Side-chain replacements in a minibinder against carbonic anhydrase

The target was carbonic anhydrase from Pleosporineae.

Target sequence: MSTSMDPLERLFISNAYYASKQTTKDPDTFTILSQGQTPQILWIGCADSRILETTVCHSKPGDIFVHRNIANTIHPHDDNAASVVEYAVAHLEVDKVVVCGHTKCGGAMASLTGVDLGETLNRWLQPLRAYVQNVHNARL

Starting binder: MSKKPIENVSLIVIKDENGKPRARAIFQTRSGKIKELDAKLFKDGTILKIMDVKEFLKLLKEMRQ

Predicted complex (target, then binder):
């Protein structure tokens, strides 16, 4: 029988370890967090698994209010992103907005190369594809 | 290409005339105009555009026009 750990099982074990370490380090952590959040930053980032706002900014739970999507894109017509912005601004009263992307983004690379990612992703990425084509043509 | 304006906010890296990478924040208005602002590219490949809430809301409002 293989003894390699299932990814989901590893996730649960890691979470239990995290909670134990956090309680040892600061016994009031989870009580304070249960009382609410007061972030000063709205983060709009990419769904890419390599760029986690709390990790890359060396921050704590509660510091950053987060929205993530493919290629860190905002459509004003999209109530998903719009409701996050409204909550952050009107109810949490954040001070700053950070839009975060990264190099070698899969959506950006597909936009540069014209690779067909399927109907929904192609439609989502169409504004980026149009911009990239315009920049390329302007430099010729 | 569609004749309808595309409304979008994105971050990309492009190369300048000398081949150096530059990070840009791209805001597309409803009327089809493109606004490009500088963004910061970090050595680990992270790209950030940091704005005051008022600046961000102004850009969103312009995107809807």
């Amino acid at each position: 029988m293989s003894t390699s750990m299932d990814p989901l099982e590893r996730l649960f074990i890691s979470n239990a370890y995290y909670a134990s370490k956090q309680t040892t380090k600061d016994p009031d952590t989870f009580t304070i967090l249960s009382q609410g959040q007061t972030p000063q930053i709205l983060w709009i980032g990419c769904a890419d698994s390599r760029i986690l706002e709390t990790t890359v900014c060396h921050s704590k739970p509660g510091d950053i209010f987060v929205h993530r999507n493919i290629a860190n894109t905002i459509h004003p017509h999209d109530d998903n992103a719009a409701s996050v912005v409204e909550y952050a601004v009107a109810h949490l009263e954040v001070d700053k907005v950070v839009v975060c992307g990264h190099t070698k983004c899969g959506g950006a690379m597909a936009s540069l190369t014209g690779v067909d990612l399927g109907e929904t992703l192609n439609r989502w990425l169409q504004p980026l594809r149009a911009y990239v084509q315009n920049v390329h043509n302007a430099r010729l | 290409m569609s004749k309808k304006p595309i409304e979008n906010v994105s971050l990309i890296v492009i190369k300048d005339e000398n081949g150096k990478p530059r990070a840009r924040a791209i805001f597309q208005t409803r009327s089809g105009k493109i606004k490009e602002l500088d963004a910061k590219l970090f050595k680990d490949g992270t790209i950030l555009k940091i704005m005051d809430v008022k600046e961000f809301l102004k850009l969103l409002k312009e995107m809807r026009q």

All structures and binding changes described here were predicted by computation, not observed in experiments.

1. The first mutant combined Glu7 to Ser, in a binder loop, with Asn8 to Phe, on strand 1. Glu7 had touched target Pro76, and Asn8 target Thr73 and Pro127. Introduced into this binder, the pair was a predicted improvement for binding and was kept. Ser7 made only faint contact, while Phe8 lay against target Pro127, Leu128 and Tyr131, a largely nonpolar patch that probably suited an aromatic ring.

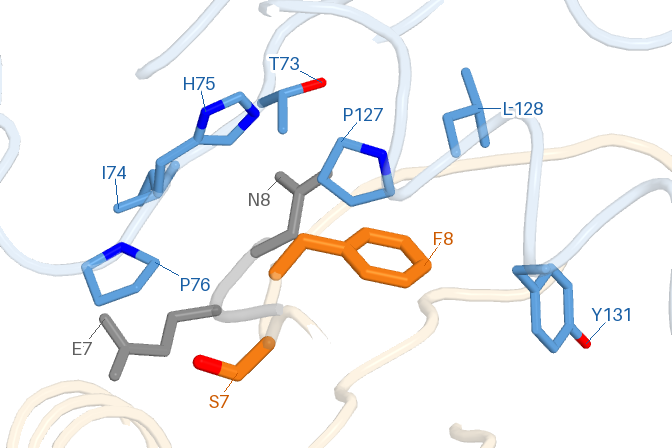
Asn8 to Phe and Glu7 to Ser near target Pro76, Pro127 and Tyr131, with old side chains gray, new ones orange and target residues blue. In every panel, a dashed line is a polar contact in that particular model; only those that persist from model to model count as bonds in the text.

2. Phe8 to Met altered that ring, while Leu48 to Gly and Ile50 to Lys altered strand 5 residues covering target Trp43, Val98 and Cys100. What they did to predicted binding was weaken it greatly, and they were dropped. The binder could not be placed reliably, leaving no contacts to interpret, but glycine and lysine plausibly cost the strand its hydrophobic packing.

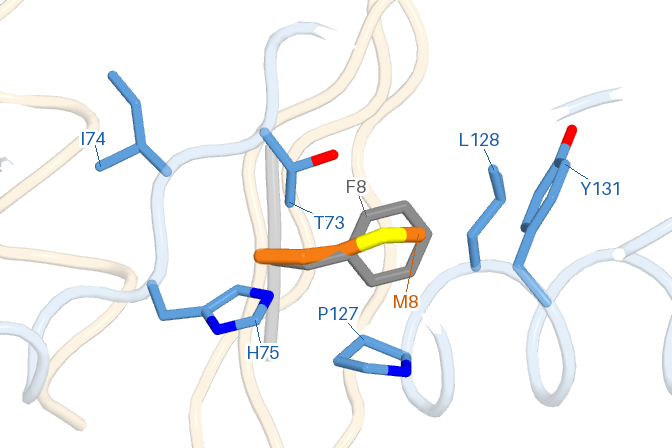
Phe8 to Met near target Pro127, Leu128 and Tyr131.

3. Next came Ser10 to Lys, Leu41 to Ile and Val53 to Leu. The first two positions had only grazed the target, whereas Val53, in the binder's helix, had nestled against target Val89, Val94, Asp95 and Lys96. The outcome was a predicted loss of binding, and the mutant was set aside. Lys10 hydrogen-bonded to target Ala71 and Asn72, and Ile41 met target Thr103. Leu53 lost target Lys96, perhaps fitting less well.

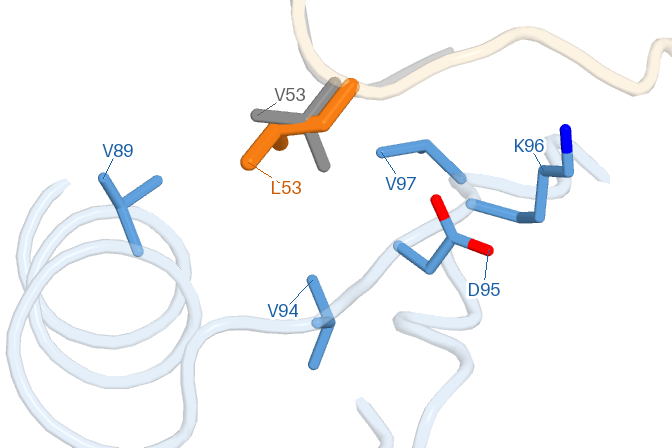
Val53 to Leu near target Val89, Val94 and Lys96.

4. Ser10 to Thr was paired with Leu11 to Asn on strand 1. Ser10 had brushed target Asn72, and Leu11 had rested on target Val99 and Cys100. Tighter binding was computed, making this the best design so far. Thr10 hydrogen-bonded to target Asn72 and Asn11 to the backbone of target Val99, while binder Glu36 gained a salt bridge to target Arg139. These polar links may have outweighed the lost packing.

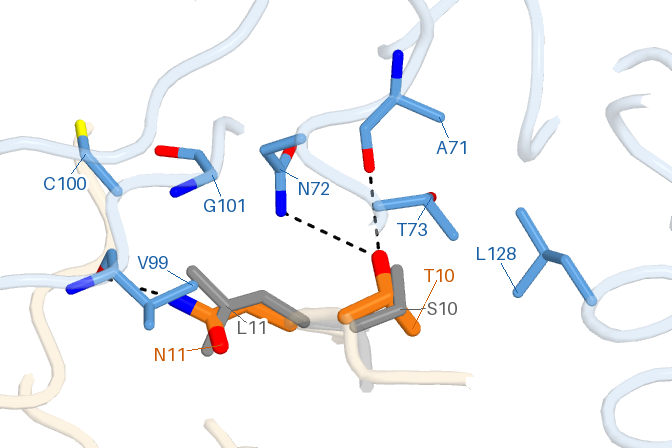
Leu11 to Asn and Ser10 to Thr near target Asn72, Val99 and Cys100.

5. Consider Thr10 to Val, Thr46 to Asp, Leu48 to Ala and Ile50 to Arg. Thr10 had bonded to target Asn72, Thr46 had made glancing contact, and Leu48 and Ile50 had shared target Val98. The set greatly worsened predicted binding and was discarded. No trustworthy complex emerged. As in mutant 2, shrinking position 48 and charging position 50 may have stripped away needed nonpolar contact.

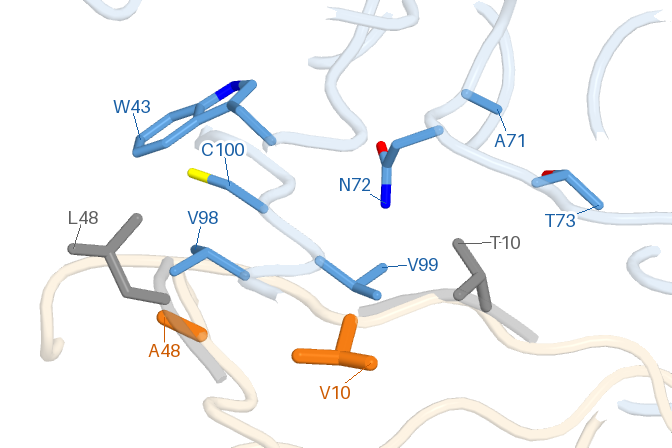
Thr10 to Val and Leu48 to Ala near target Asn72, Trp43 and Val98.

6. Ile26 to Leu changed a strand 2 residue touching target Tyr131, and Asp44 to Lys a loop residue skimming target Val56. Introduced together, they were a large setback for predicted binding and were not kept. The binder's placement was uncertain, so contacts could not show whether the altered branching or the reversed charge mattered.

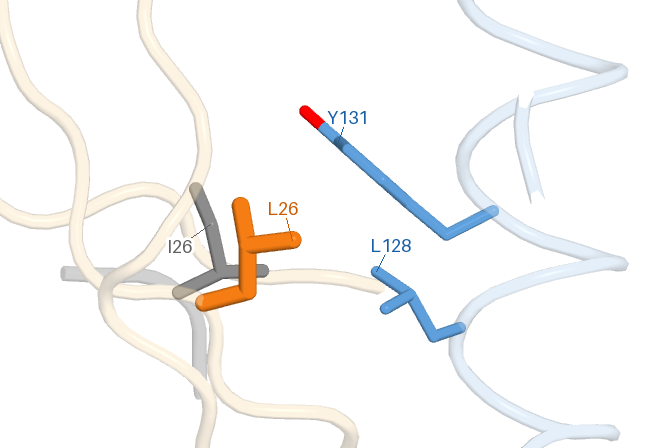
Ile26 to Leu near target Leu128 and Tyr131.

7. This mutant carried Phe8 to Asp, Ile47 to Phe and Val53 to Lys. On the target, Phe8 had touched Pro127 and Tyr131, Ile47 had met Gly101 and His102, and Val53 had sat by Val89 and Val94. The effect on modelled binding was to weaken it sharply, and the mutant was dropped. No dependable arrangement was found. Charges at nonpolar sites, or crowding at position 47, could have been responsible.

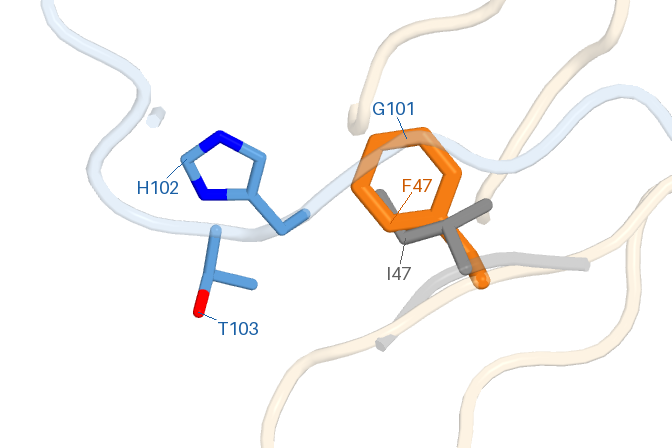
Ile47 to Phe near target Gly101, His102 and Thr103.

8. Arg30 to Glu came with Gly45 to His. Loop residue Arg30 had grazed target His77, and Gly45 on strand 5 had shared a backbone hydrogen bond with target Thr103. The outcome was a loss of computed binding, so neither was retained. Glu30 bonded to target His77 and His45 added a bond to target Thr103, but binder Ile14 and Arg64 lost their packing with target Arg139 and Pro76, possibly outweighing those gains.

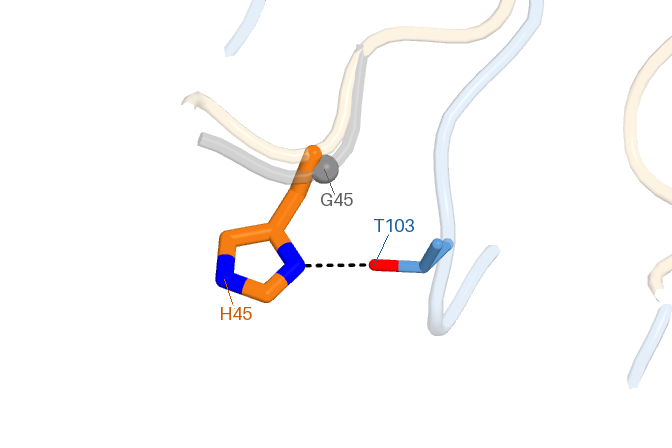
Gly45 to His beside target Thr103.

9. The replacements were Ile6 to Val, Asn11 to Tyr, Val13 to Gln and Lys49 to Met. Ile6 had touched target Pro127, Val13 had brushed target Thr103, and the other two had bonded to target Val99's backbone. Weaker binding was computed, and mutant 4 stayed in place. Tyr11 and Met49 preserved those bonds, but Val6 shifted to target Pro76 and binder Ile14 left target Arg139. The bulky tyrosine may have nudged strand 1.

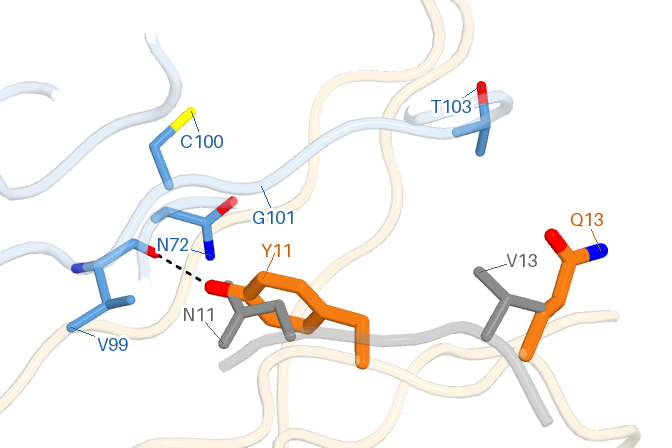
Asn11 to Tyr and Val13 to Gln near target Val99, Gly101 and Thr103.

10. Consider Lys4 to Tyr, at a loop position without lasting target contact, and Val53 to Ala, facing target Val89 and Val94. Together they tended to leave predicted binding alone and were not adopted. Tyr4 reached target His77 and Pro127, and Ala53 kept valine's partners, suggesting that a methyl group sufficed. Losses elsewhere, including binder Glu36's salt bridge, may have offset any gain.

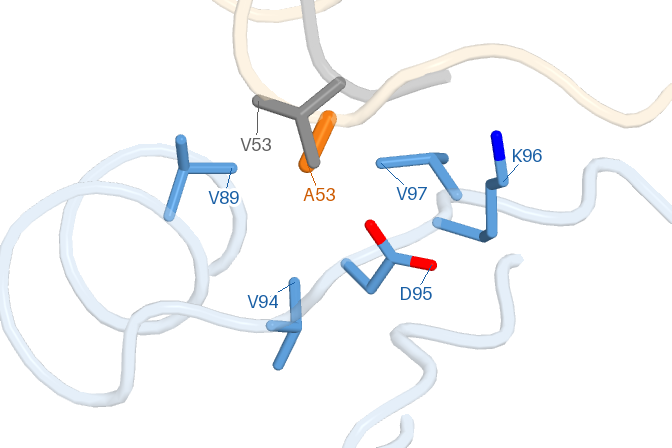
Val53 to Ala near target Val89, Val94 and Asp95.

11. Ile6 to Asn, Asn11 to Ala and Lys49 to Tyr revisited the contacts with target Pro127 and Val99. In this binder they were a predicted improvement and were carried forward. Asn6 and Tyr49 kept their predecessors' partners, Ala11's backbone bonded to target Asn72, and binder Thr10 gained a bond to that residue's backbone. A small residue at position 11 possibly let strand 1 settle better.

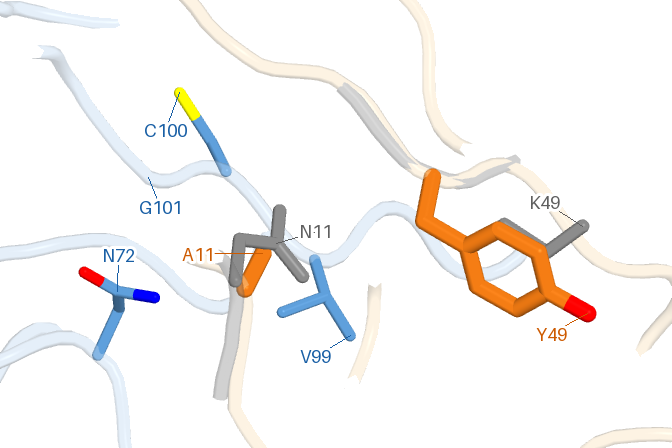
Asn11 to Ala and Lys49 to Tyr near target Asn72 and Val99.

12. Lys4 to Tyr, at the unengaged loop position, returned with Ile47 to Gln, where isoleucine had lain against target Gly101 and His102. What the pair did to predicted binding was weaken it severely, and it was rejected. Tyr4 found target His75, Arg123, Trp124 and Pro127. Gln47 held its backbone bond but lost target His102. Since mutant 10 had tolerated Tyr4, the polar glutamine seemed the likelier cause.

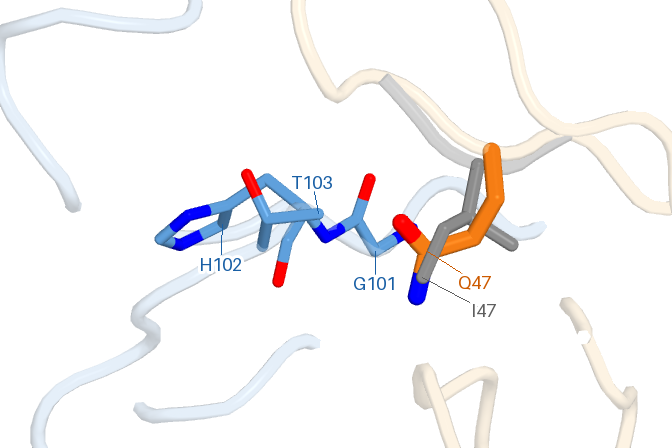
Ile47 to Gln near target Gly101 and His102.

13. Lys4 to Tyr next joined Leu48 to Met, Asp52 to Glu and Val53 to Ala. Lys4 had lacked a steady partner. On the target, Leu48 had covered Trp43, Val98 and Cys100, Asp52 had formed a salt bridge with Lys96, and Val53 had touched Val89 and Val94. The outcome was a predicted gain in binding, and all four were kept. Tyr4 met target His75, Asp78, Arg123 and Trp124, and Met48 retained target Trp43 and Val98. Glu52 preserved the salt bridge and, like Ala53, pressed against target Lys96. The added packing probably helped, though no replacement was isolated.

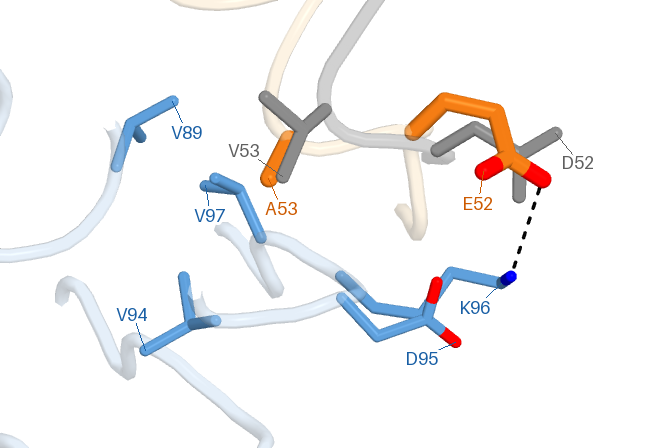
Val53 to Ala and Asp52 to Glu near target Val89, Asp95 and Lys96.

14. Ala11 to Tyr, Glu36 to Ile, Ile50 to Val and Ala53 to Leu changed residues touching target Val99, Tyr131, Lys96 and Val89, respectively. Much weaker binding was computed, and the set was dropped. Tyr11 spread over target Val99, Cys100 and Gly101, Ile36 could not hydrogen-bond to target Tyr131, and binder Tyr4 lost much of its contact. Tyr11 and Leu53 had each accompanied an earlier loss, hinting that bulk suited neither site.

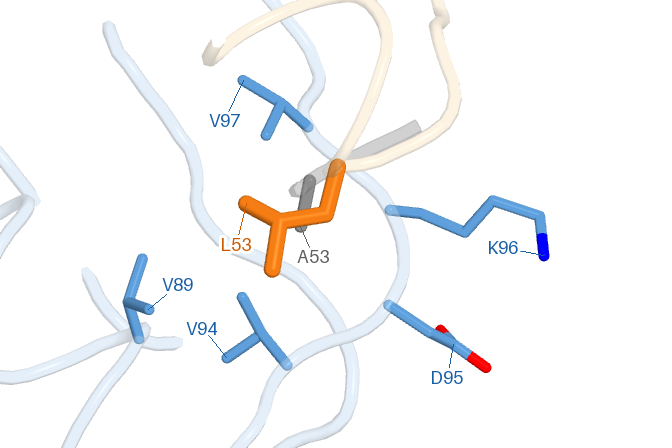
Ala53 to Leu near target Val89, Val94 and Lys96.

15. Consider Pro5 to Leu, Lys54 to Tyr and Arg64 to Ile. Pro5 had touched target His77 and Lys54 had grazed target Val89, while Arg64, near the helix's end, had bonded to target Pro76, His77 and Asp79. The trio worsened predicted binding and was set aside. Leu5 and Tyr54 kept similar contacts, but Ile64 retained only packing with target Pro76. Binder Tyr4 again lost target His75, Asp78 and Trp124, which may have contributed.

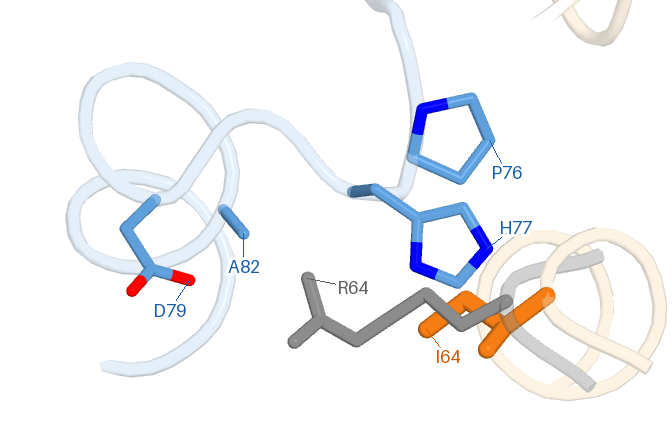
Arg64 to Ile near target Pro76, His77 and Asp79.

16. Pro5 to Asp and Arg64 to Ala, facing the same target loop, accompanied Val13 to Leu, where valine had touched target Thr103. Introduced together, they improved modelled binding and gave the best design so far. Asp5 hydrogen-bonded to target His77, Leu13 stayed on target Thr103, and Ala64 kept target Pro76 and His77. Binder Glu36 regained its salt bridge to target Arg139. The new polar links perhaps compensated for Arg64's lost salt bridge to target Asp79.

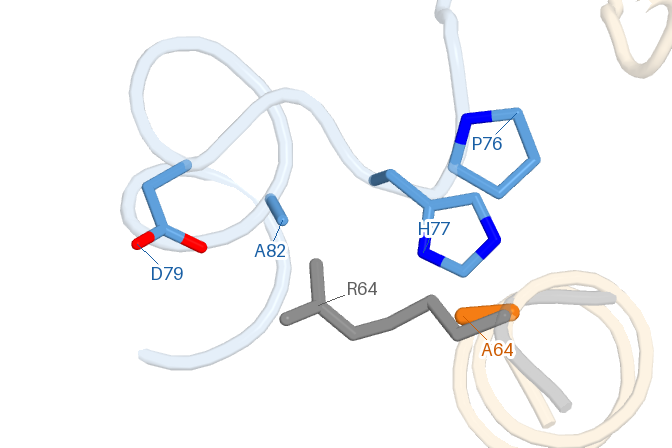
Arg64 to Ala near target Pro76, His77 and Asp79.

17. Phe8 to Leu was combined with Tyr49 to Met and Ile50 to Phe. On the target, Phe8 had covered Pro127, Leu128 and Tyr131, Tyr49 had paired with Val99, and Ile50 had touched Lys96 and Val98. Their effect on predicted binding was to weaken it, and none was kept. Leu8 traded target Tyr131 for Thr73, Met49 held its backbone bond, and Phe50 lost target Lys96. Those lost contacts, or the breaking of binder Glu36's salt bridge, could explain the decline.

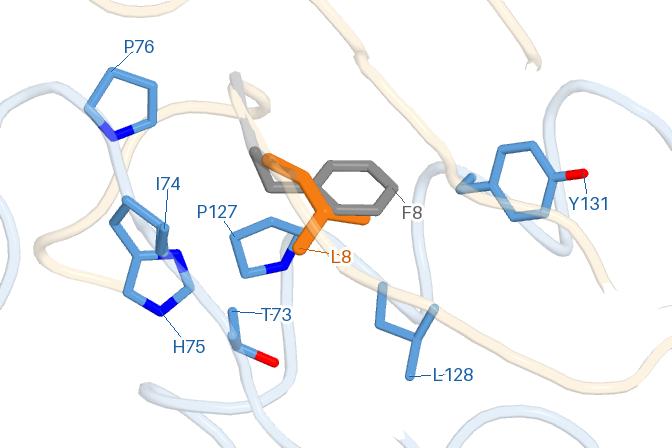
Phe8 to Leu near target Thr73, Pro127 and Tyr131.

18. Pro21 to Ile, Ile26 to Ala and Met48 to Ile came together. Pro21 had no persistent partner, Ile26 had touched target Tyr131, and Met48 target Trp43 and Val98. The outcome was a predicted loss of binding, and the mutant was dropped. Ile21 remained unengaged and Ala26 still reached its partner, but Ile48 only skimmed the surface. A side chain branched near the backbone may have lacked methionine's reach.

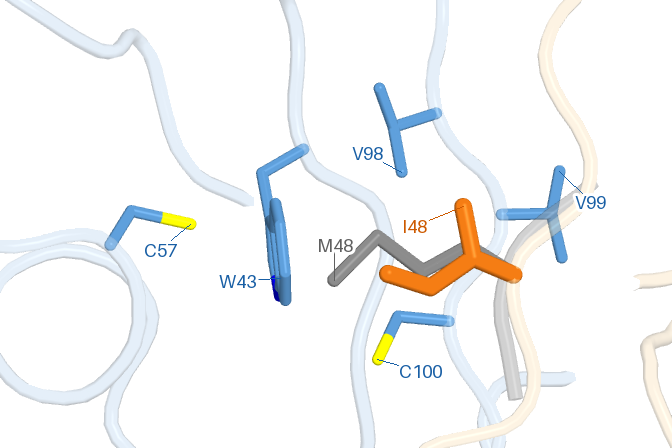
Met48 to Ile near target Trp43 and Val98.

Mutant 16 was the best overall, combining the replacements of mutants 1, 4, 11, 13 and 16, with Ala superseding Asn at position 11. Its interface was modelled with confidence, and its predicted binding was far better than the starting binder's.

Final binder: MSKYDNSFVTAILIKDENGKPRARAIFQTRSGKIKELDAKLFKDGTIMYIMEAKEFLKLLKEMAQ

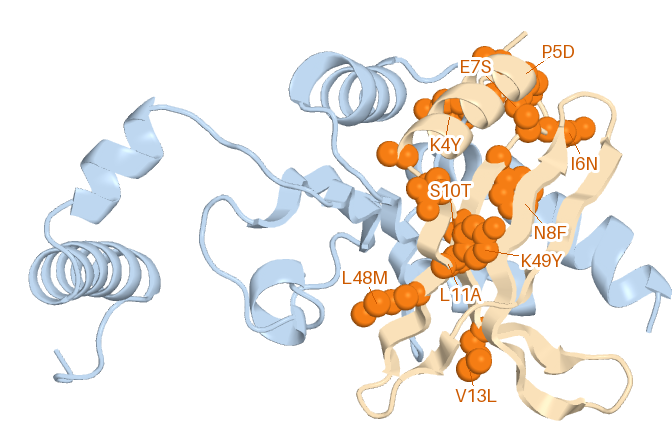
The final complex, with the target pale blue, the binder pale orange and side chains that differ from the start as orange spheres.

The predictions favored a binder anchored by backbone hydrogen bonds. Binder positions 45, 47, 49, 51 and 53 paired with target Thr103, Gly101, Val99, Val97 and Asp95, and binder Val9 with target Ile74. Around these they favored nonpolar side chains: Ile47 against target His102, Met or Leu at 48 and Ile50 over target Val98, Phe8 and Ile26 by target Tyr131, and the helix's unvaried Phe56 by target Val85.

The preferred design also had small residues at 11 and 53, and Tyr4 against target Trp124. Its polar groups had matching partners: Asp5 with target His77, Thr10 with target Asn72, Glu36 with target Tyr131 and Arg139, and Glu52 with target Lys96.

The predictions disfavored mutants with Tyr at binder position 11, Leu or Lys at 53, Gln or Phe at 47, tiny residues or Ile at 48, a charge at 50, or Phe8 replaced. Because replacements always came in groups, each of these single-position preferences remained an inference.